# Side-chain preferences of a minibinder against a CatA-like O-acetyltransferase

The target is a CatA-like O-acetyltransferase from Enterobacteriaceae, possibly represented here by a single domain. Its binding site is a β-strand flanked by helices and loops. An 81-residue minibinder pairs its own strand with this one and rests its helices on the neighbouring surface.

Target sequence: MNFTRIDLNTWNRREHFALYRQQIKCGFSLTTKLDITALRTALAKTGYKFYPLMIYLISRAVNQFPEFRMAMKDNELIYWEQSDPVFTVFHKETETFSALSCRYFPDLSEFMAGYNAVTAEYQHDTRLFPQGNLPENHLNISSLPWVSFDGHAARFINTLQLMCDNILK

Starting binder: SSKLAEFYLRQFAEEFKKTFGVELEKLTFYIKGESFTFDFDDDEAFKKTNKEMEEFFKKNYGDEELYYKFIKYFYYFFFNF

A model of the two together, with the target as the first chain:
Amino acid sequence: MNFTRIDLNTWNRREHFALYRQQIKCGFSLTTKLDITALRTALAKTGYKFYPLMIYLISRAVNQFPEFRMAMKDNELIYWEQSDPVFTVFHKETETFSALSCRYFPDLSEFMAGYNAVTAEYQHDTRLFPQGNLPENHLNISSLPWVSFDGHAARFINTLQLMCDNILK
Amino acid sequence: SSKLAEFYLRQFAEEFKKTFGVELEKLTFYIKGESFTFDFDDDEAFKKTNKEMEEFFKKNYGDEELYYKFIKYFYYFFFNF
Repeated sequence: MNFTRIDLNTWNRREHFALYRQQIKCGFSLTTKLDITALRTALAKTGYKFYPLMIYLISRAVNQFPEFRMAMKDNELIYWEQSDPVFTVFHKETETFSALSCRYFPDLSEFMAGYNAVTAEYQHDTRLFPQGNLPENHLNISSLPWVSFDGHAARFINTLQLMCDNILK
Repeated sequence: SSKLAEFYLRQFAEEFKKTFGVELEKLTFYIKGESFTFDFDDDEAFKKTNKEMEEFFKKNYGDEELYYKFIKYFYYFFFNF
């Protein structure tokens, strides 16, 4: 997995000075509203299922902006050159969930082929992590149990956890 | 001081929309095991969180001015890396 280190030496040092002395460790998360009109149009045109199409569109947006791919790796601030989605699948037979990952591709049909291959391969594997460890570059896509589709928006929650202590150096 | 933090948070939401083309609904900070959620669609909740976070910085760092510097720093960190 490829990543780029972020050069912290280019920041305004006056603001850094106060924060550095306090060694404030923090994380943050962002919640956005998505207009699902494009998703509903794509469903009507393509015949793709709602869930994998939603995963694709979120993954495409995340992969357009390095700000959504930031992470801490080996005590350094980095961004992943690509993030791959992690999503859940439900097993009716056990009433349990598995977490699966597939590779992001900009081409929709290529993404869908990969998604379908992964879900088919693991369709009967009821372990929580059938593929083993999640990729370090993962984008976690959760289905909200209370997601409403009666309106024109769905909530997307993307959590970025960042330890501010080391980024002030 | 709390007015300055609110200014930067509102500017963050506007720049976020300009940059990414989607509206920011919530911004949550996680500090010392606490969480503080700014809801940009609920002005009352937003102002409550702003006050809570200012008091948190006063209590835990002895410096409420550090709060608005933290918010200002977060704004520049996010958009200038």

The structures and binding effects described here are a prediction model's estimates, presumably reasonable but never measured. Each design makes swaps in the current lead, initially the starting binder, and is compared with it.

## The paired strands and adjoining helices

The first design combines E25P and F78Q. Binder E25 hydrogen-bonds through its backbone to target T31 and forms a salt bridge with target R155, while helical F78 lies against target F28, L30, E67 and M70. The pair is predicted to be severely damaging, and no reliable complex emerges. Proline lacks the amide hydrogen used in strand pairing, and glutamine suits a largely hydrophobic patch poorly, so either could be responsible.

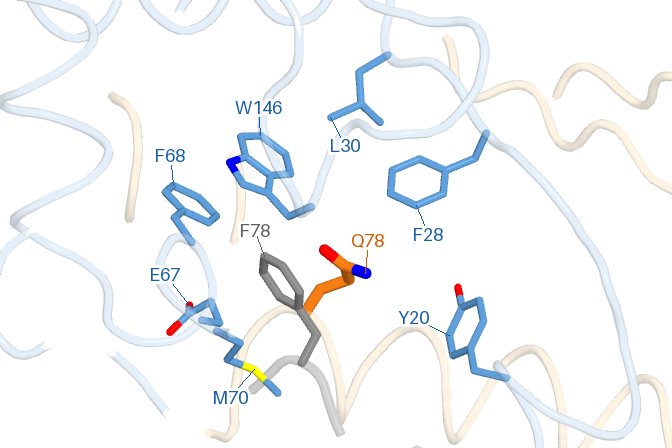
F78Q near target F28, L30, E67 and M70, with the old side chain gray, the new one orange and target residues blue. Each close-up shows one of several predicted models, with close polar atoms joined by dashes; the description keeps to bonds found in a majority of the models.

F20M and F29Q replace binder rings that touch the target's F65, E67 and F68, and its F28, respectively. This design is expected to reduce affinity, and its placement becomes uncertain. Flexible methionine and polar glutamine probably cover these aromatic neighbours less well.

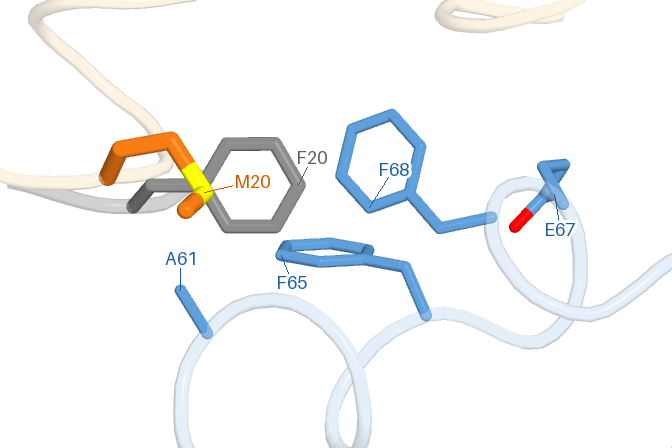
F20M with target A61, F65, E67 and F68.

F77H and F81Q alter the binder's C-terminal end, where F77 meets target W11, M70, L77 and I167, and F81 meets target I6, P66, E67 and M70. The design comes out behind in the prediction. The histidine keeps target W11 and hydrogen-bonds to target H16, but the glutamine finds no lasting partner. The new bond seemingly cannot repay the lost hydrophobic contact.

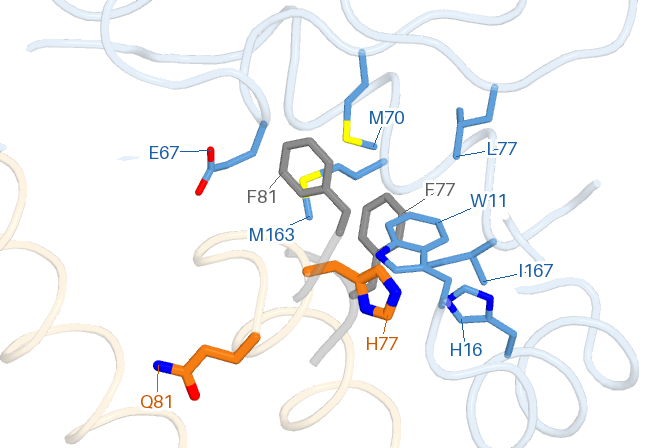
F77H and F81Q with target W11, H16, E67, M70 and I167.

F20I and E25D revisit the binder ring beside target F65 and F68 and the acid paired with target R155. Together they are predicted to be deleterious, leaving the binding mode unresolved. Isoleucine offers no flat face, and aspartate is shorter and less suited to strands than glutamate; either may matter.

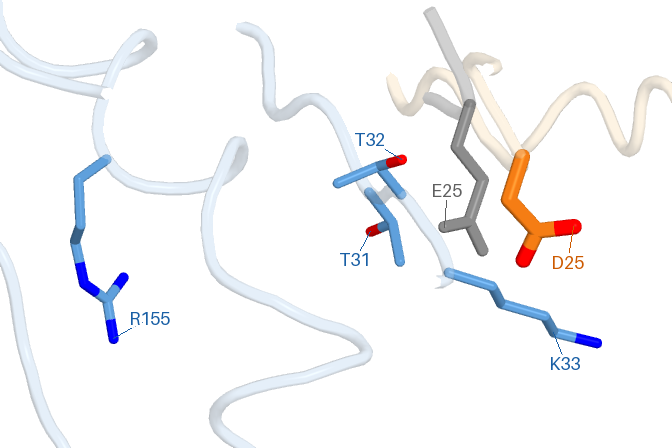
E25D with target T31, T32, K33 and R155.

T28V comes with F74L. Binder T28 pairs its backbone with target S29, and binder F74 touches target F28. The combination is expected to reduce affinity sharply, with no dependable docking. Since valine can make the same backbone bonds, the missing ring is a plausible cause, although the threonine hydroxyl may also count.

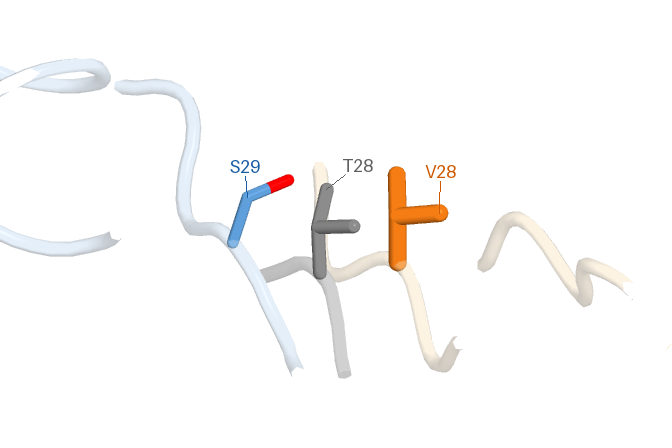
T28V beside target S29.

## The surface around target T32 and K33

F16Y adds a hydroxyl to a binder ring resting on target L30, T32 and F68, while E25Q removes the charge facing target R155. The pair is predicted to be advantageous and becomes the current lead. The tyrosine preserves the packing and hydrogen-bonds to target T32; the glutamine loses the salt bridge but keeps the backbone pairing. The hydroxyl may suit this polar edge of a hydrophobic patch, though neither swap is tested alone.

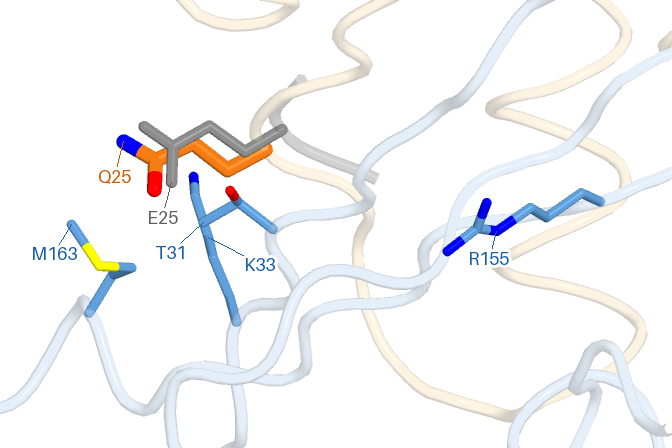
E25Q with target T31, K33, R155 and M163.

Y16F removes that hydroxyl, and with it the bond to target T32, while F78M replaces the binder ring over target F28, L30, E67 and M70. The design falls far behind in the prediction and has no trustworthy orientation. Because the starting binder docks with F16, suspicion falls mainly on F78M: hydrophobicity without the ring's shape may be insufficient.

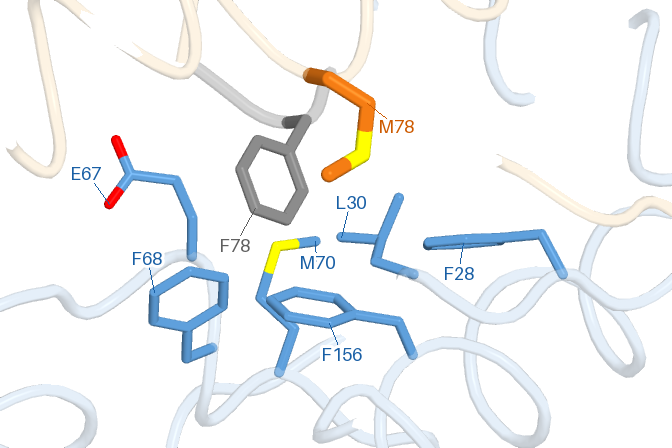
F78M with target F28, L30, E67, F68 and M70.

V22L and D41I affect binder loops, where V22 touches target T32 and D41 forms a salt bridge with target K33. They are predicted to be strongly deleterious. The leucine only grazes target T32 and L34, the isoleucine makes no persistent contact, and packing shifts elsewhere. A salt bridge has apparently been surrendered for little useful burial.

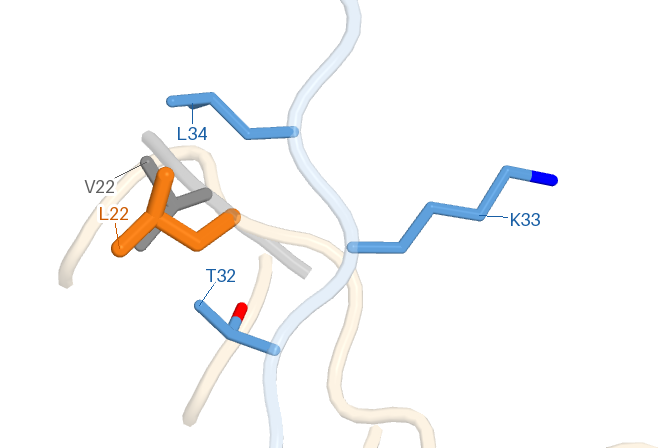
V22L with target T32, K33 and L34.

L24Y enlarges a binder residue lying on target L30, and Y73M replaces one lying on target W11, H16 and L19. A large loss of affinity is expected, and the model cannot settle on a complex. Tyrosine might crowd the space by target L30, but no contacts are available to check this.

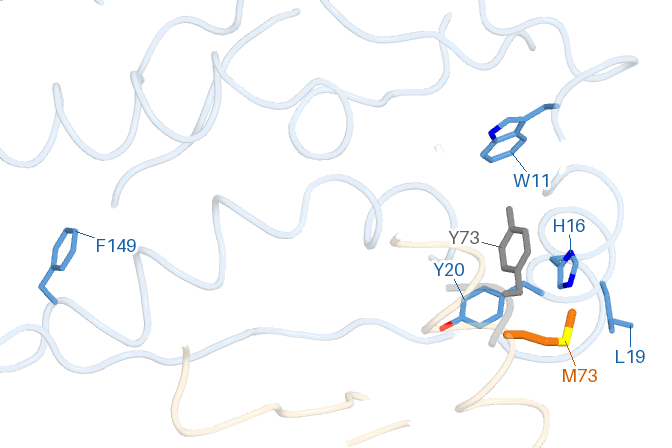
Y73M with target W11, H16, L19 and Y20.

## The flanks of the interface

K26R changes a binder strand residue paired with target T31, and L66T shortens one touching target A18, L19, Q22 and I24. The design is predicted to be neutral, so the current lead stays. Arginine reproduces the lysine's contacts, whereas threonine merely brushes target Q22 and I24. Close packing at binder position 66 seems dispensable in this combination.

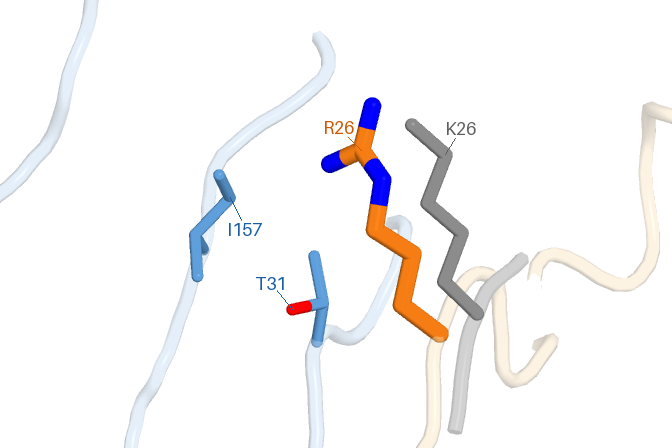
K26R with target T31 and I157.

I31Y and F81Y introduce tyrosines where binder I31 touches target C26 and binder F81 touches target I6, P66, E67, M70 and Y79. The swaps are predicted to be highly damaging. The binder shifts: its Y31 spreads over target I24, K25 and C26, while its Y81 retains only target E67. Added bulk at one end of the site may dislodge the other, or the hydroxyl at 81 may fit poorly.

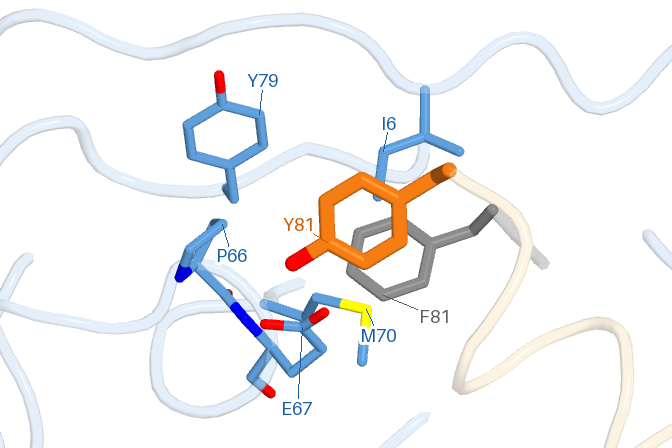
F81Y with target I6, P66, E67, M70 and Y79.

V22Y enlarges the binder valine on target T32, while Y73D removes the ring on target W11, H16 and L19. This design is expected to enhance affinity and becomes the current lead. Binder Y22 spans target T32, L34, A61 and F68 and hydrogen-bonds to target Q64, whereas D73 only skims target A18 and L19. The tyrosine plausibly fills space that valine leaves empty, although the aspartate may also contribute.

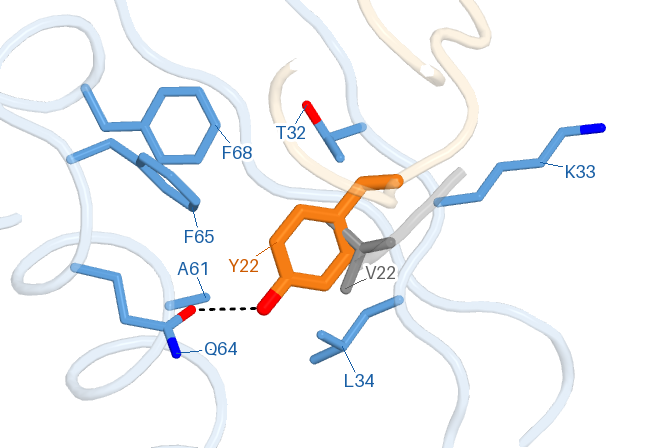
V22Y with target T32, L34, A61, Q64 and F68.

Y22V and D73Y reverse those swaps, withdrawing the binder's ring from target L34, A61 and F68 and replacing the loosely engaged aspartate. They come with K26S, opposite target T31. The design comes out well behind in the prediction. The serine hydrogen-bonds to target T31 and binder Y73 regains its old partners, but V22 reaches only target T32. This fits an important role for Y22 without isolating it.

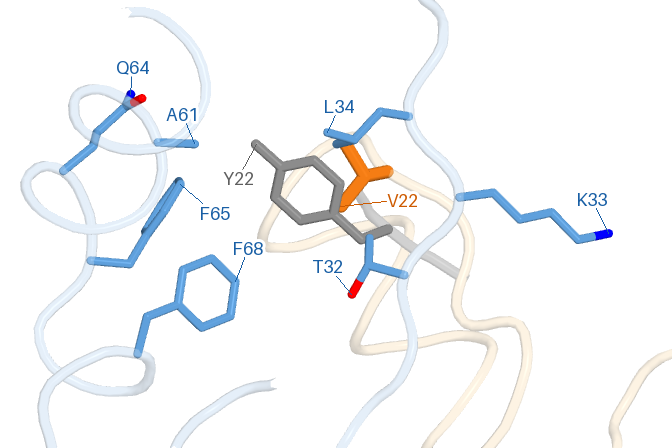
Y22V with target T32, L34, A61, Q64 and F68.

Y22W replaces the binder tyrosine bonded to target Q64, and Y30E replaces one that packs against target G27 and F28 and bonds to target S29. The pair is predicted to be deleterious. Tryptophan keeps the packing and adds target F65 but loses the Q64 bond, while glutamate retains only backbone pairing with target G27. Either loss could outweigh the larger ring.

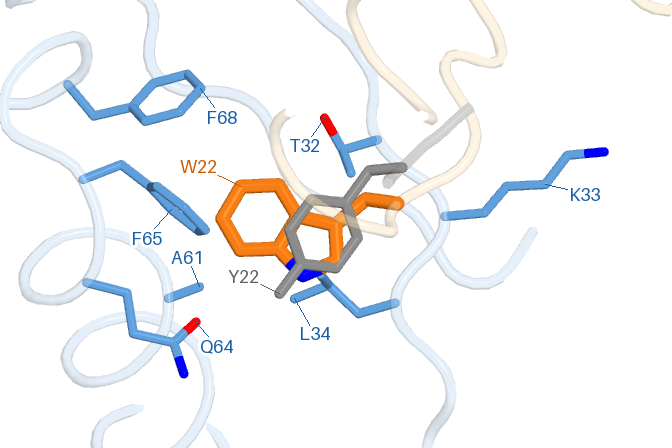
Y22W with target T32, L34, A61, Q64, F65 and F68.

## Along the target strand

F12Y and Y16Q change binder rings that both rest on target L30, with Y16 also engaging target T32 and F68. They are expected to reduce affinity greatly, and no convincing arrangement is found. Glutamine can hydrogen-bond but probably cannot replace the ring's packing, and the hydroxyl at 12 may lack a partner.

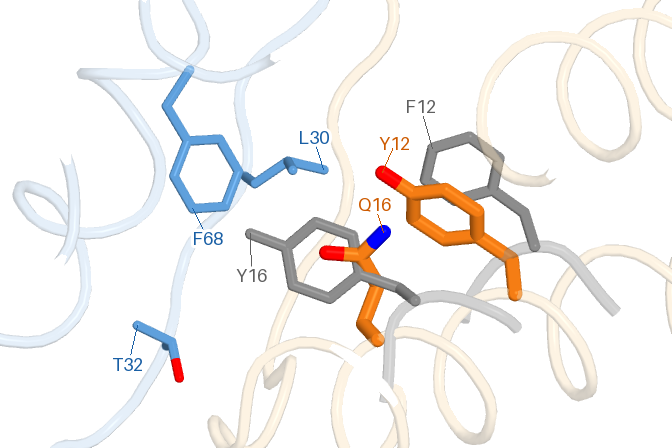
Y16Q and F12Y with target L30, T32 and F68.

D41N neutralizes the binder's salt bridge to target K33, and F74S removes its ring from target F28. The design is predicted to be severely damaging, and where it docks is unclear. Each position has now been altered in separate unfavorable pairs, which suggests, without proving, that both the charge and the ring matter.

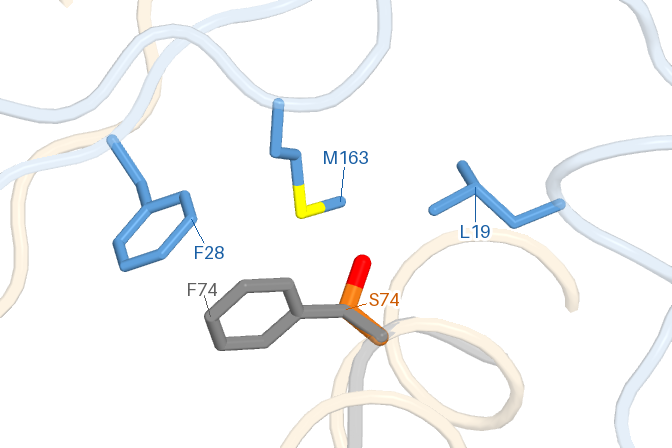
F74S laid onto the earlier design's pose, with target L19, F28 and M163.

F29L, Y30R and K32G change the end of the binder strand and the following loop. Binder F29 touches target F28, Y30 engages target G27, F28 and S29, and K32 has no regular partner. The combination is predicted to be beneficial and becomes the current lead. Leucine makes only light contact, but arginine keeps the tyrosine's interactions and adds hydrogen bonds to the backbone of target F28 and L160. Glycine pairs with the backbone of target K25. Arginine's reach and glycine's flexibility probably extend the bonding along the strand, though their shares cannot be separated.

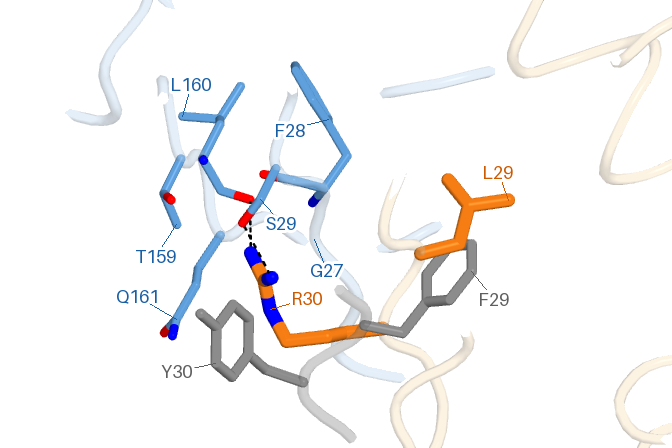
Y30R and F29L with target G27, F28, S29 and L160.

## What the site favors

The best design overall carries F16Y, V22Y, E25Q, F29L, Y30R, K32G and Y73D. It comes out far ahead of the starting binder in the prediction, with a confidently modelled interface. In it, binder Q25 hydrogen-bonds to target R155, and binder D73 to target Y20.

Best design: SSKLAEFYLRQFAEEYKKTFGYELQKLTLRIGGESFTFDFDDDEAFKKTNKEMEEFFKKNYGDEELYYKFIKDFYYFFFNF

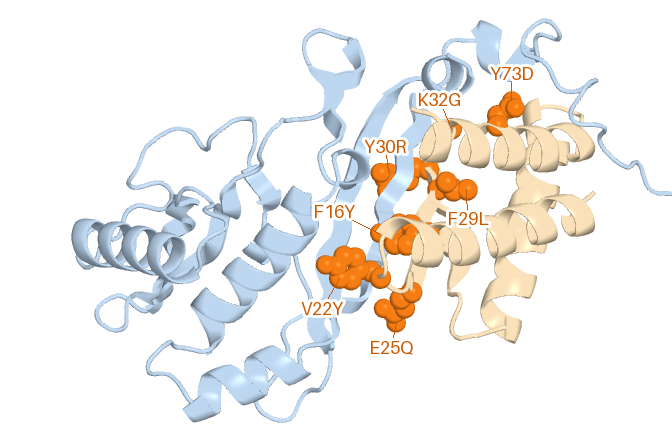
The whole final complex, with the target pale blue, the binder pale orange and side chains that differ from the start as orange spheres.

Because the swaps come in groups, individual preferences remain inferences. The predictions favor continuous backbone pairing between binder positions 23 to 32 and the target strand from K25 to K33. Along it, they favor glutamine at binder position 25, arginine at 30 and glycine at 32, with an acid at 41 to meet target K33.

Beside the strand, the predictions favor phenylalanine at binder positions 12, 20, 74, 77, 78 and 81, covering the hydrophobic surface around target F28, L30, F68 and M70. Tyrosine is preferred at 16 and 22, where a ring can pack while its hydroxyl reaches target T32 or Q64. Binder positions 26 and 66 appear more permissive, and neither 29 nor 73 needs a ring.

The predictions argue against proline in the paired strand, smaller or polar replacements for the phenylalanines covering that surface, loss of the charge at binder position 41, and tyrosine in place of the binder's aliphatic L24 and I31.